The target is a noncanonical pyrimidine nucleotidase of the YjjG family from Paenibacillus, possibly just one domain of it.

Target sequence: MQYEIILFDADDTLFDYVKAEIYALTNTFEEFGVFIMPSQLESYRKINQLLWDEYEKGAINLGQLRTERFRRLFIEYNLNLDSSIFSEKDLGIL

Starting nanobody, numbered sequentially along the chain: QVQLQESGGGLVQPGGSLRLSCAASGTDVSRYAMGWYRQAPGKERELVASIFRRSGPDYAESVEGRFTISRDNVKNTLYLQMNSLKPEDTAMYYCRDLVRGSWGQGTQVTVSS

In silico complex, binder last:
């Protein structure tokens, strides 16, 4: 699989995908009354890449990936948000 | 520190109504996502209603059309209006700040003839 971290060897489709994901994430945080900072966004991107690598290896399924990325982010920043509720709201916005 | 105090529970006949209240301090019910959970004896807590900053509330399928979550920004209070109550709605009801994860102490709702 040729994901790069948001670096510039990807085609326009990858960049559009990243923009949509950032927009959805920001809007979902706002629904909860929380504003995401650039450092939290950076952490999300790293977590998301690690989980996609695990998915590629068959270590997790797609449903696990979609909620696990938020669970890890929330632990890192001491947010007691429910990752399943957050994931459901994030999918519903897009 | 977020503090949440539930009230308004009690004994009610099937088909009756109750309104639960959750008085909040240390949080802002108008800004932060809030939810109502319930726990029946021997079961895990389940989310029954949630309210968000902009979009409309979400409800568990088992209570949709019967329960209504709302808030009063002046009193900083979250509400759950429960109509057409059934015996299976019998549970301890908890309010929760979904951002900080804080829980109230709970208020008992018992639906029995």
């Amino acid at each position: 699989m040729q994901y790069e971290i948001i670096l510039f060897d990807a085609d326009d489709t990858l960049f559009d995908y990243v923009k949509a994901e950032i927009y959805a994430l920001t809007n979902t945080f706002e629904e909860f009354g929380v504003f995401i900072m650039p450092s939290q966004l950076e952490s999300y991107r790293k977590i998301n890449q690690l989980l996609w690598d695990e998915y590629e290896k068959g270590a997790i399924n797609l449903g696990q990936l979609r909620t696990e990325r938020f669970r890890r982010l929330f632990i890192e920043y001491n947010l007691n948000l429910d990752s399943s509720i957050f994931s459901e709201k994030d999918l519903g916005i897009l | 520190q977020v503090q949440l105090q539930e009230s308004g529970g009690g004994l009610v006949q099937p088909g009756g109504s109750l309104r639960l209240s959750c008085a909040a301090s240390g949080t802002d019910v108008s800004r932060y996502a809030m939810g109502w959970y319930r726990q029946a004896p021997g079961k895990e807590r389940e989310l029954v209603a949630s309210i968000f900053r902009r979009s409309g509330p979400d409800y568990a399928e088992s209570v949709e059309g019967r329960f209504t979550i709302s808030r009063d920004n002046v009193k900083n209070t979250l509400y759950l209006q429960m109509n057409s109550l059934k015996p299976e709605d019998t549970a301890m009801y908890y309010c929760r700040d979904l951002v900080r994860g804080s829980w109230g102490q709970g208020t008992q709702v018992t639906v029995s003839s």

All structures and binding outcomes here are computed, and none has been measured.

What does F52→K do in the binder's CDR2?

Prediction: It ranks far lower than the starting design. The binder's F52 lies against target E31, F32 and K89, whereas the lysine variant cannot be placed reliably. Losing a broad aromatic surface and bringing a positive charge near target K89 may both hurt.

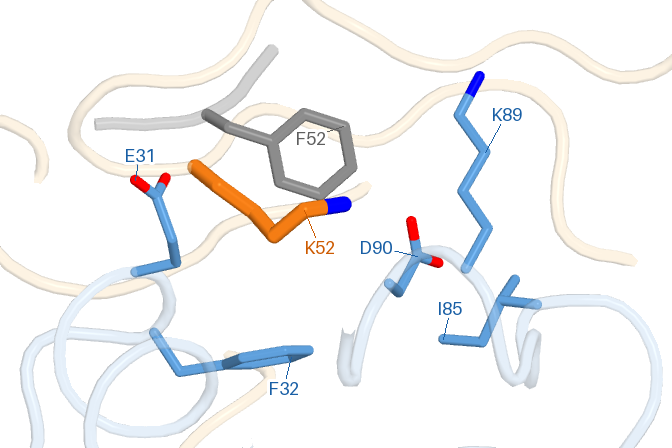
F52→K near target E31, F32 and K89, with the old side chain gray, the new one orange and target residues blue. Only one of the repeated predictions is pictured each time, with dashes for its possible hydrogen bonds; the text counts only contacts that most of the models share.

How does L98→A in CDR3 fare?

Prediction: It is computed to be strongly unfavorable. The binder's L98 only grazes target F32, N80, L81 and D82, yet alanine leaves the binding mode uncertain. Such light contacts do not explain the effect; perhaps leucine supports the loop's shape.

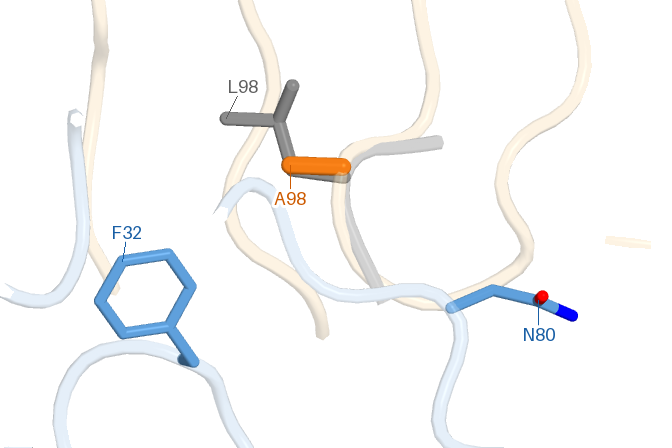
L98→A with target F32 and N80.

What about Y32→F + L98→P, in CDR1 and CDR3?

Prediction: The pair comes out far behind, with no dependable placement. The binder's Y32, which rests against target G33, loses its hydroxyl, while proline replaces the lightly contacting leucine and restricts the CDR3 backbone. Their effects cannot be separated.

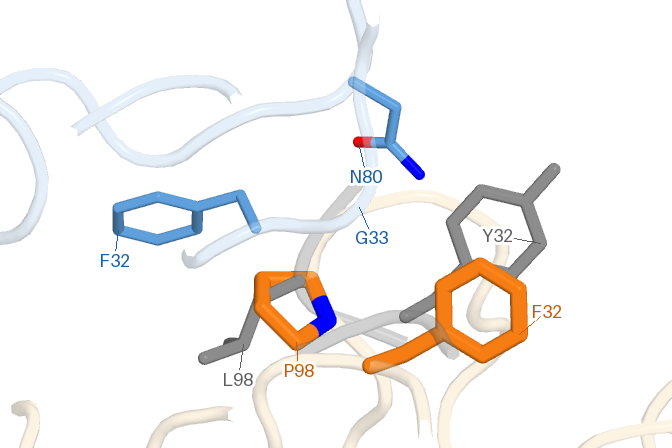
Y32→F + L98→P with target F32, G33 and N80.

What follows from A33→Y in CDR1?

Prediction: The edit is predicted to impair binding severely. The binder's A33 sits against target F32, and their backbones share a hydrogen bond. Tyrosine yields no trustworthy pose, probably because so close an approach leaves little room for a large ring.

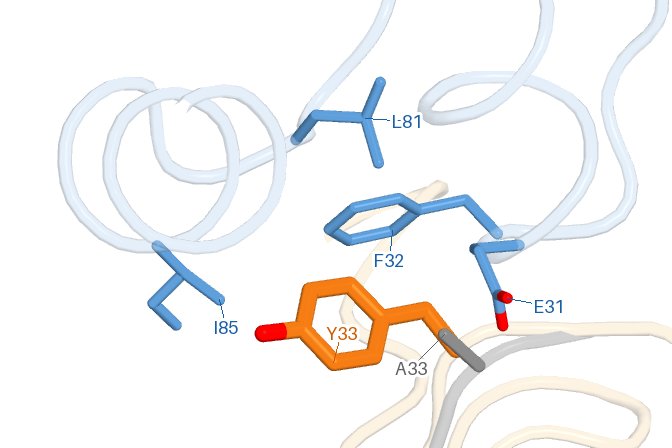
A33→Y, laid onto the earlier design's pose, with target E31, F32, L81 and I85.

How does S55→F + V99→M, in CDR2 and CDR3, compare?

Prediction: It ranks far lower, and its position on the target is uncertain. The binder's S55 hydrogen-bonds to target E31 and K89, which a phenylalanine side chain cannot do. Its V99 nestles against target F32, V34 and L81, where the longer methionine may fit differently. Either edit could be responsible.

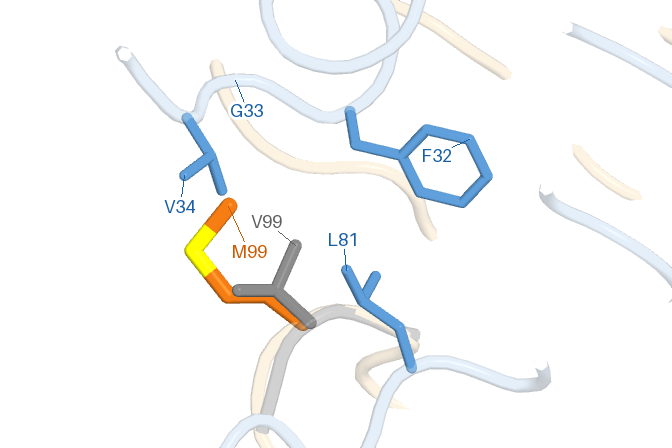
V99→M, laid onto the earlier design's pose, with target F32, G33, V34 and L81.

What happens with R54→G + R100→P, in CDR2 and CDR3?

Prediction: The candidate is computed to be unfavorable. Binder position 54 loses its salt bridges to target E30 and E31, although both edited positions keep their backbone hydrogen bonds, 54 to E31 and 100 to N80. The binder's R53 gains contacts with target E30 and G33. The lost charge pairs may matter, but glycine and proline also alter loop flexibility.

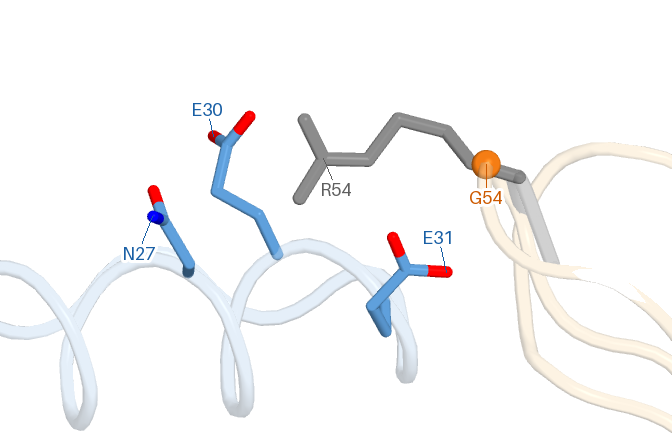
R54→G with target N27, E30 and E31.

Where does A33→M in CDR1 rank?

Prediction: It ranks lower. Methionine reaches target E31, F32 and K89, but alanine's backbone hydrogen bond to F32 disappears and the binder shifts. Its R53 and L98 gain contacts, while R31 and Y32 leave target G33 and framework L47 leaves target I85. The longer side chain seems to fit only by displacing its neighbors.

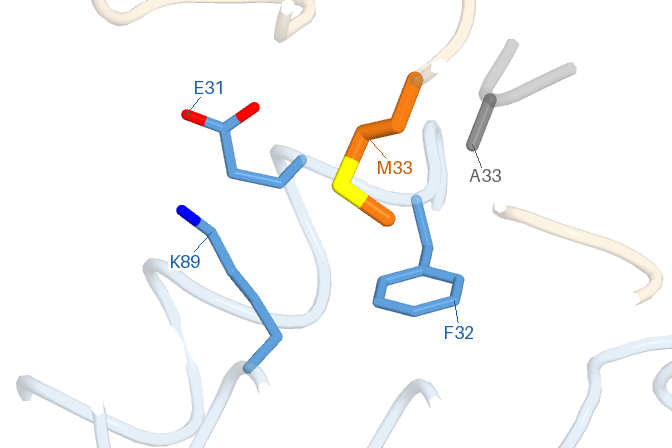
A33→M with target E31, F32 and K89.

What is the effect of S55→Y + R96→T, in CDR2 and CDR3?

Prediction: The combination is predicted to be highly damaging, and no clear binding mode emerges. A bulky ring replaces the binder serine that bonds to target E31 and K89. Threonine removes a positive charge on the fringe of target N80 and D82. Both are plausible costs, and neither is isolated.

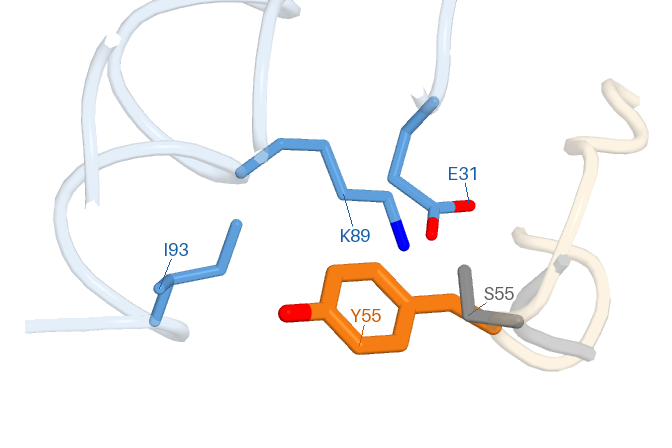
S55→Y with target E31, K89 and I93.

How does the binder respond to A33→Q + L98→D, in CDR1 and CDR3?

Prediction: It falls far behind in the prediction and cannot be positioned with confidence. Glutamine adds length where alanine meets target F32, and aspartate puts a negative charge where leucine skirts target F32 and D82. Crowding and repulsion are both possible.

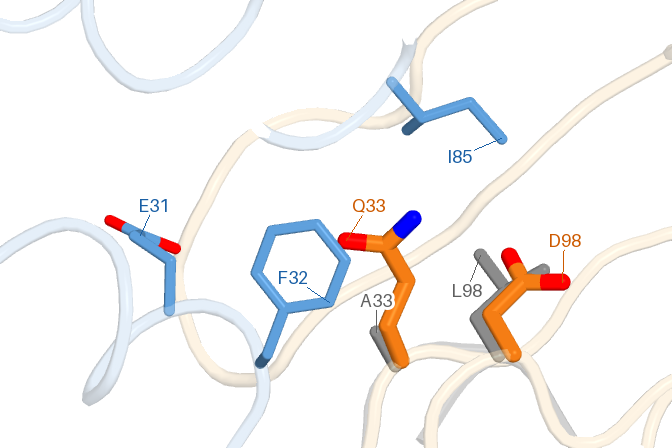
A33→Q + L98→D, laid onto the earlier design's pose, with target E31, F32 and I85.

What does D58→N bring to CDR2?

Prediction: It is predicted to improve binding. The binder's D58 forms a salt bridge with target K89, whereas asparagine rests against target L94. Contact with target V34 also passes from binder V99 to Y32. A neutral amide may suit the leucine's surroundings better, and an exposed salt bridge can be worth little in water. This candidate becomes the working design, and N58 is carried forward.

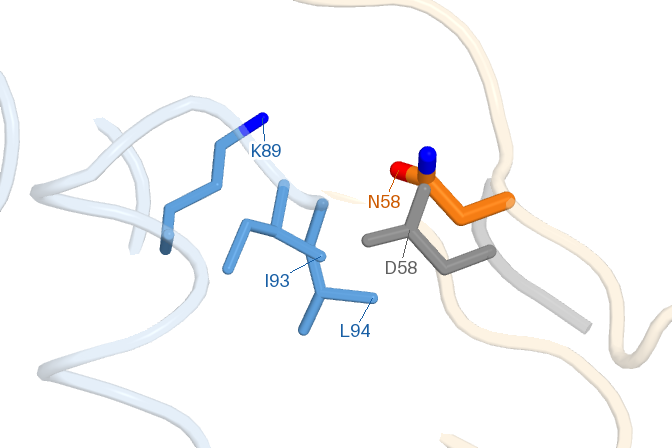
D58→N with target K89, I93 and L94.

How does S55→I in CDR2 compare with the working design?

Prediction: It ranks far lower. Isoleucine keeps the backbone hydrogen bond to target E31 and touches E31 and K89, but serine's side-chain hydrogen bonds to both are gone. These charged residues appear to prefer a small polar partner, consistent with the earlier pairs that put rings here.

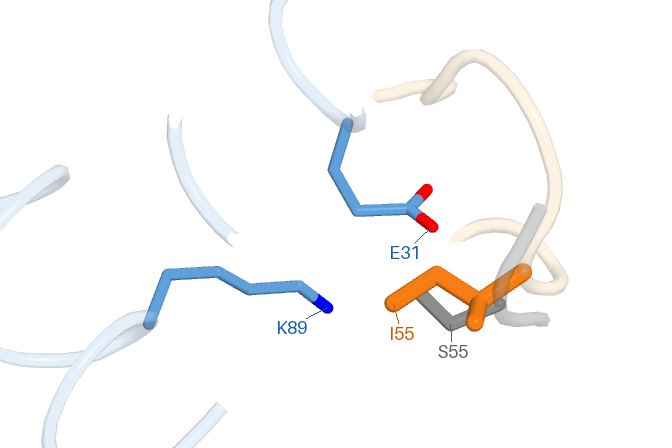
S55→I with target E31 and K89.

What comes of R31→L + F52→D, in CDR1 and CDR2?

Prediction: The pair is computed to be strongly unfavorable, leaving the pose unresolved. Leucine cannot make the hydrogen bond from binder R31 to the backbone of target G33. Aspartate removes the ring lying against target E31, F32 and K89. That loss echoes F52→K, though this candidate does not isolate it.

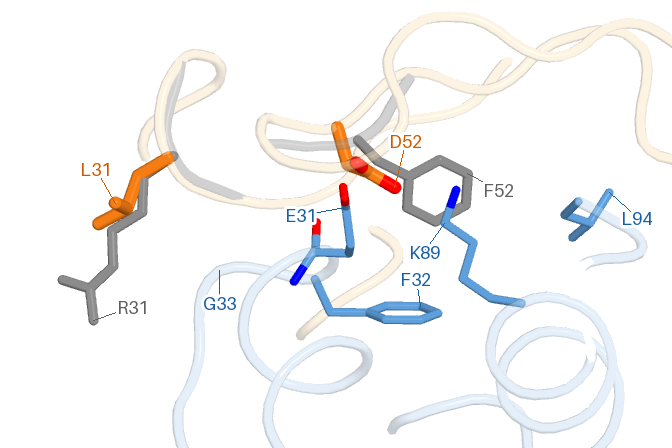
R31→L + F52→D, laid onto the earlier design's pose, with target E31, F32, G33, K89 and L94.

What about R31→D + Y32→M, neighbors in CDR1?

Prediction: They come out far behind. The original residues engage target G33, with tyrosine also touching V34, but neither replacement holds a lasting contact. Binder A33 also loses its backbone hydrogen bond to target F32. CDR1 seems to loosen, through either edit or both.

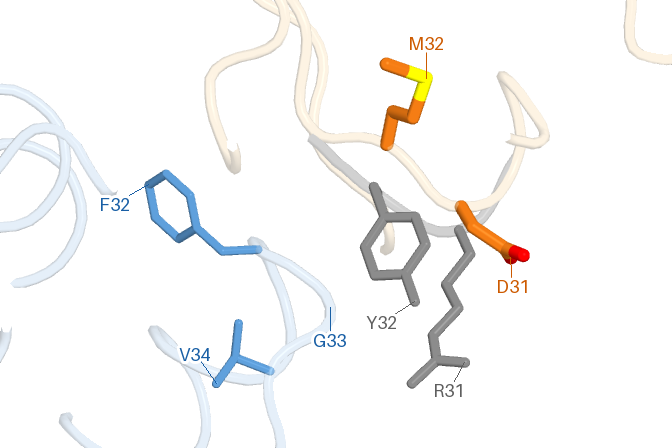
R31→D + Y32→M with target F32, G33 and V34.

How does A33→P in CDR1 fare?

Prediction: It is predicted to be tolerated, ranking about level. Proline stays against target F32 but, having no backbone NH, gives up alanine's hydrogen bond. The binder shifts: R31 and Y32 lose their contacts, L47 and F52 reach target L94, and R53 gains a hydrogen bond with target E31. These gains may offset the losses. The working design keeps alanine.

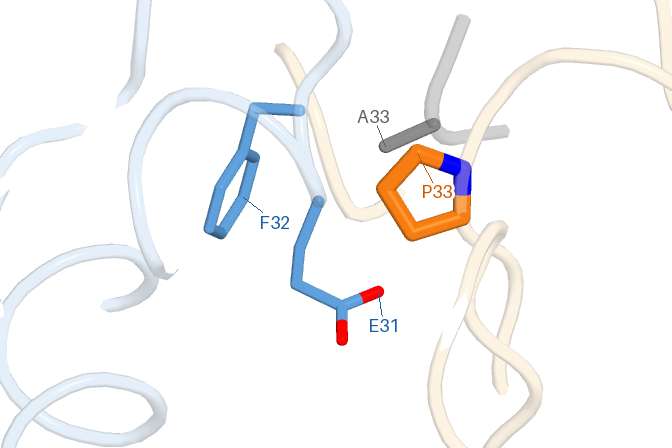
A33→P with target E31 and F32.

What does R96→D do in CDR3?

Prediction: It is predicted to impair binding greatly. In the working design, binder R96 forms a salt bridge with target D82, while aspartate finds no stable partner. Binder R31 also loses its bond to target G33, although R53 and V99 gain contacts. Turning attraction into repulsion at D82 is the likely cause.

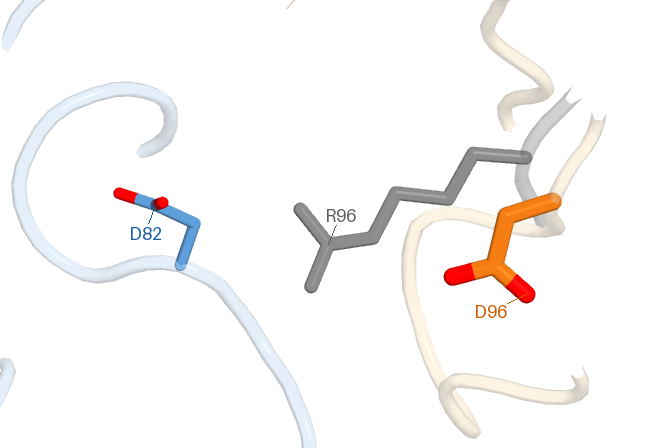
R96→D with target D82.

Where does R31→T in CDR1 land?

Prediction: The ranking is essentially unchanged. Arginine's hydrogen bond to the backbone of target G33 gives way to a faint brush with target F32 and G33, so that bond appears dispensable. The working design retains R31.

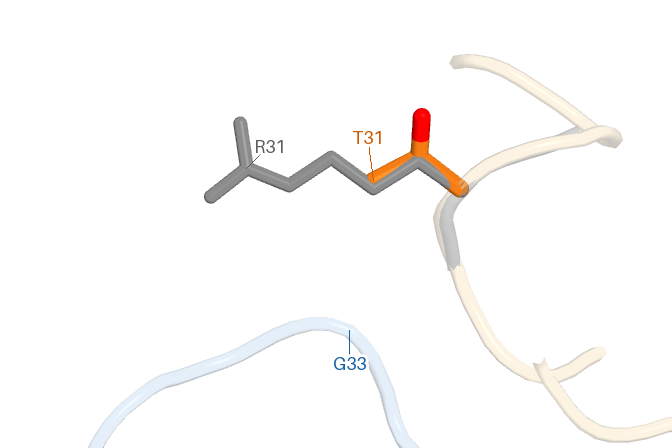
R31→T with target G33.

What happens with A33→G in CDR1?

Prediction: It comes out behind. Glycine loses alanine's contact and hydrogen bond with target F32 and only skims E31. As the binder shifts, Y32 reaches target F32 and L47 and F52 reach L94, but R31 and R53 lose hydrogen bonds. Taken with the other edits here, this suggests a need for a compact side chain that still touches F32.

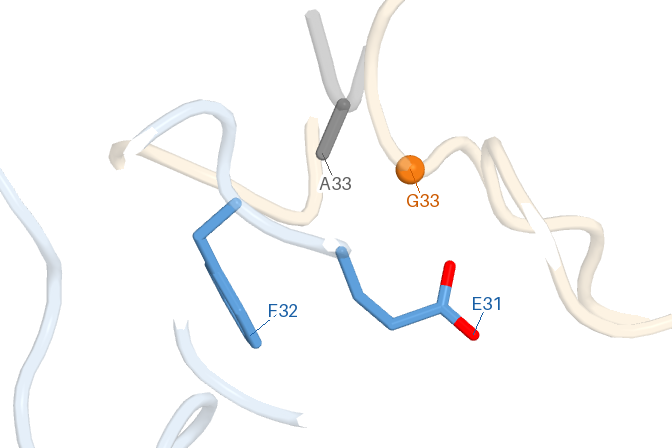
A33→G with target E31 and F32.

How does R54→Y + G101→A, in CDR2 and CDR3, compare?

Prediction: The pair is predicted to be advantageous. In the working design, binder R54 hydrogen-bonds to target N27 and forms a salt bridge with E31. Tyrosine gives these up but lies against E31 and keeps the backbone hydrogen bond to it. Alanine turns glycine's marginal contact with target N80 into a closer fit, and binder F52 gains contact with target L94. Better packing may explain the gain, though neither edit can be credited alone. Both join the working design.

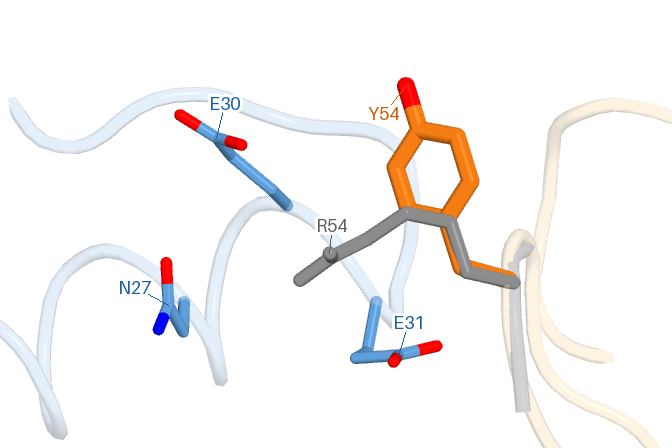
R54→Y with target N27, E30 and E31.

The best design overall carries R54→Y + D58→N + G101→A. It ranks far higher than the start, and its predicted interface is moderately confident.

Final sequence: QVQLQESGGGLVQPGGSLRLSCAASGTDVSRYAMGWYRQAPGKERELVASIFRYSGPNYAESVEGRFTISRDNVKNTLYLQMNSLKPEDTAMYYCRDLVRASWGQGTQVTVSS

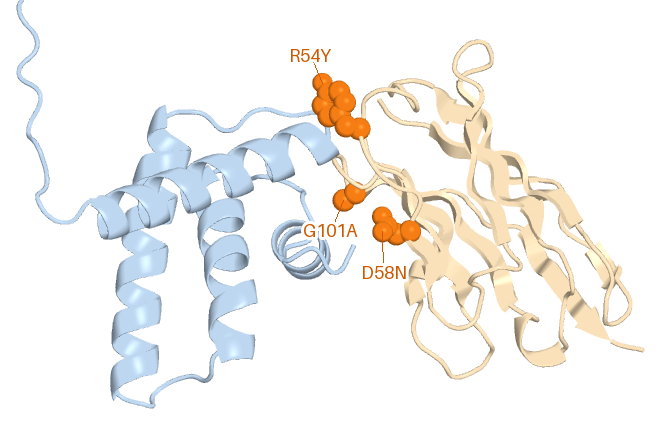
The whole final complex, with the target pale blue, the binder pale orange and side chains that differ from the start as orange spheres.

Against this target, the predictions favor a nonpolar core around target F32. The binder supplies it with aromatic F52, a compact alanine or proline at 33, and L98 and V99, while Y32 covers neighboring target G33. Target E31 anchors the backbone of binder residues 53 to 55 and, with K89, favors a small hydrogen-bonding side chain at binder position 55. Target D82 favors a positive charge at binder position 96.

At the edges, the predictions favor neutral asparagine at binder position 58, beside target L94, and the pairing of Y54 and A101 against target E31 and N80. Binder position 31 accepts arginine or threonine. They disfavor a charge at binder position 52, glycine or long side chains at 33, hydrophobic bulk at 55, an acid at 96, and trimming L98 to alanine.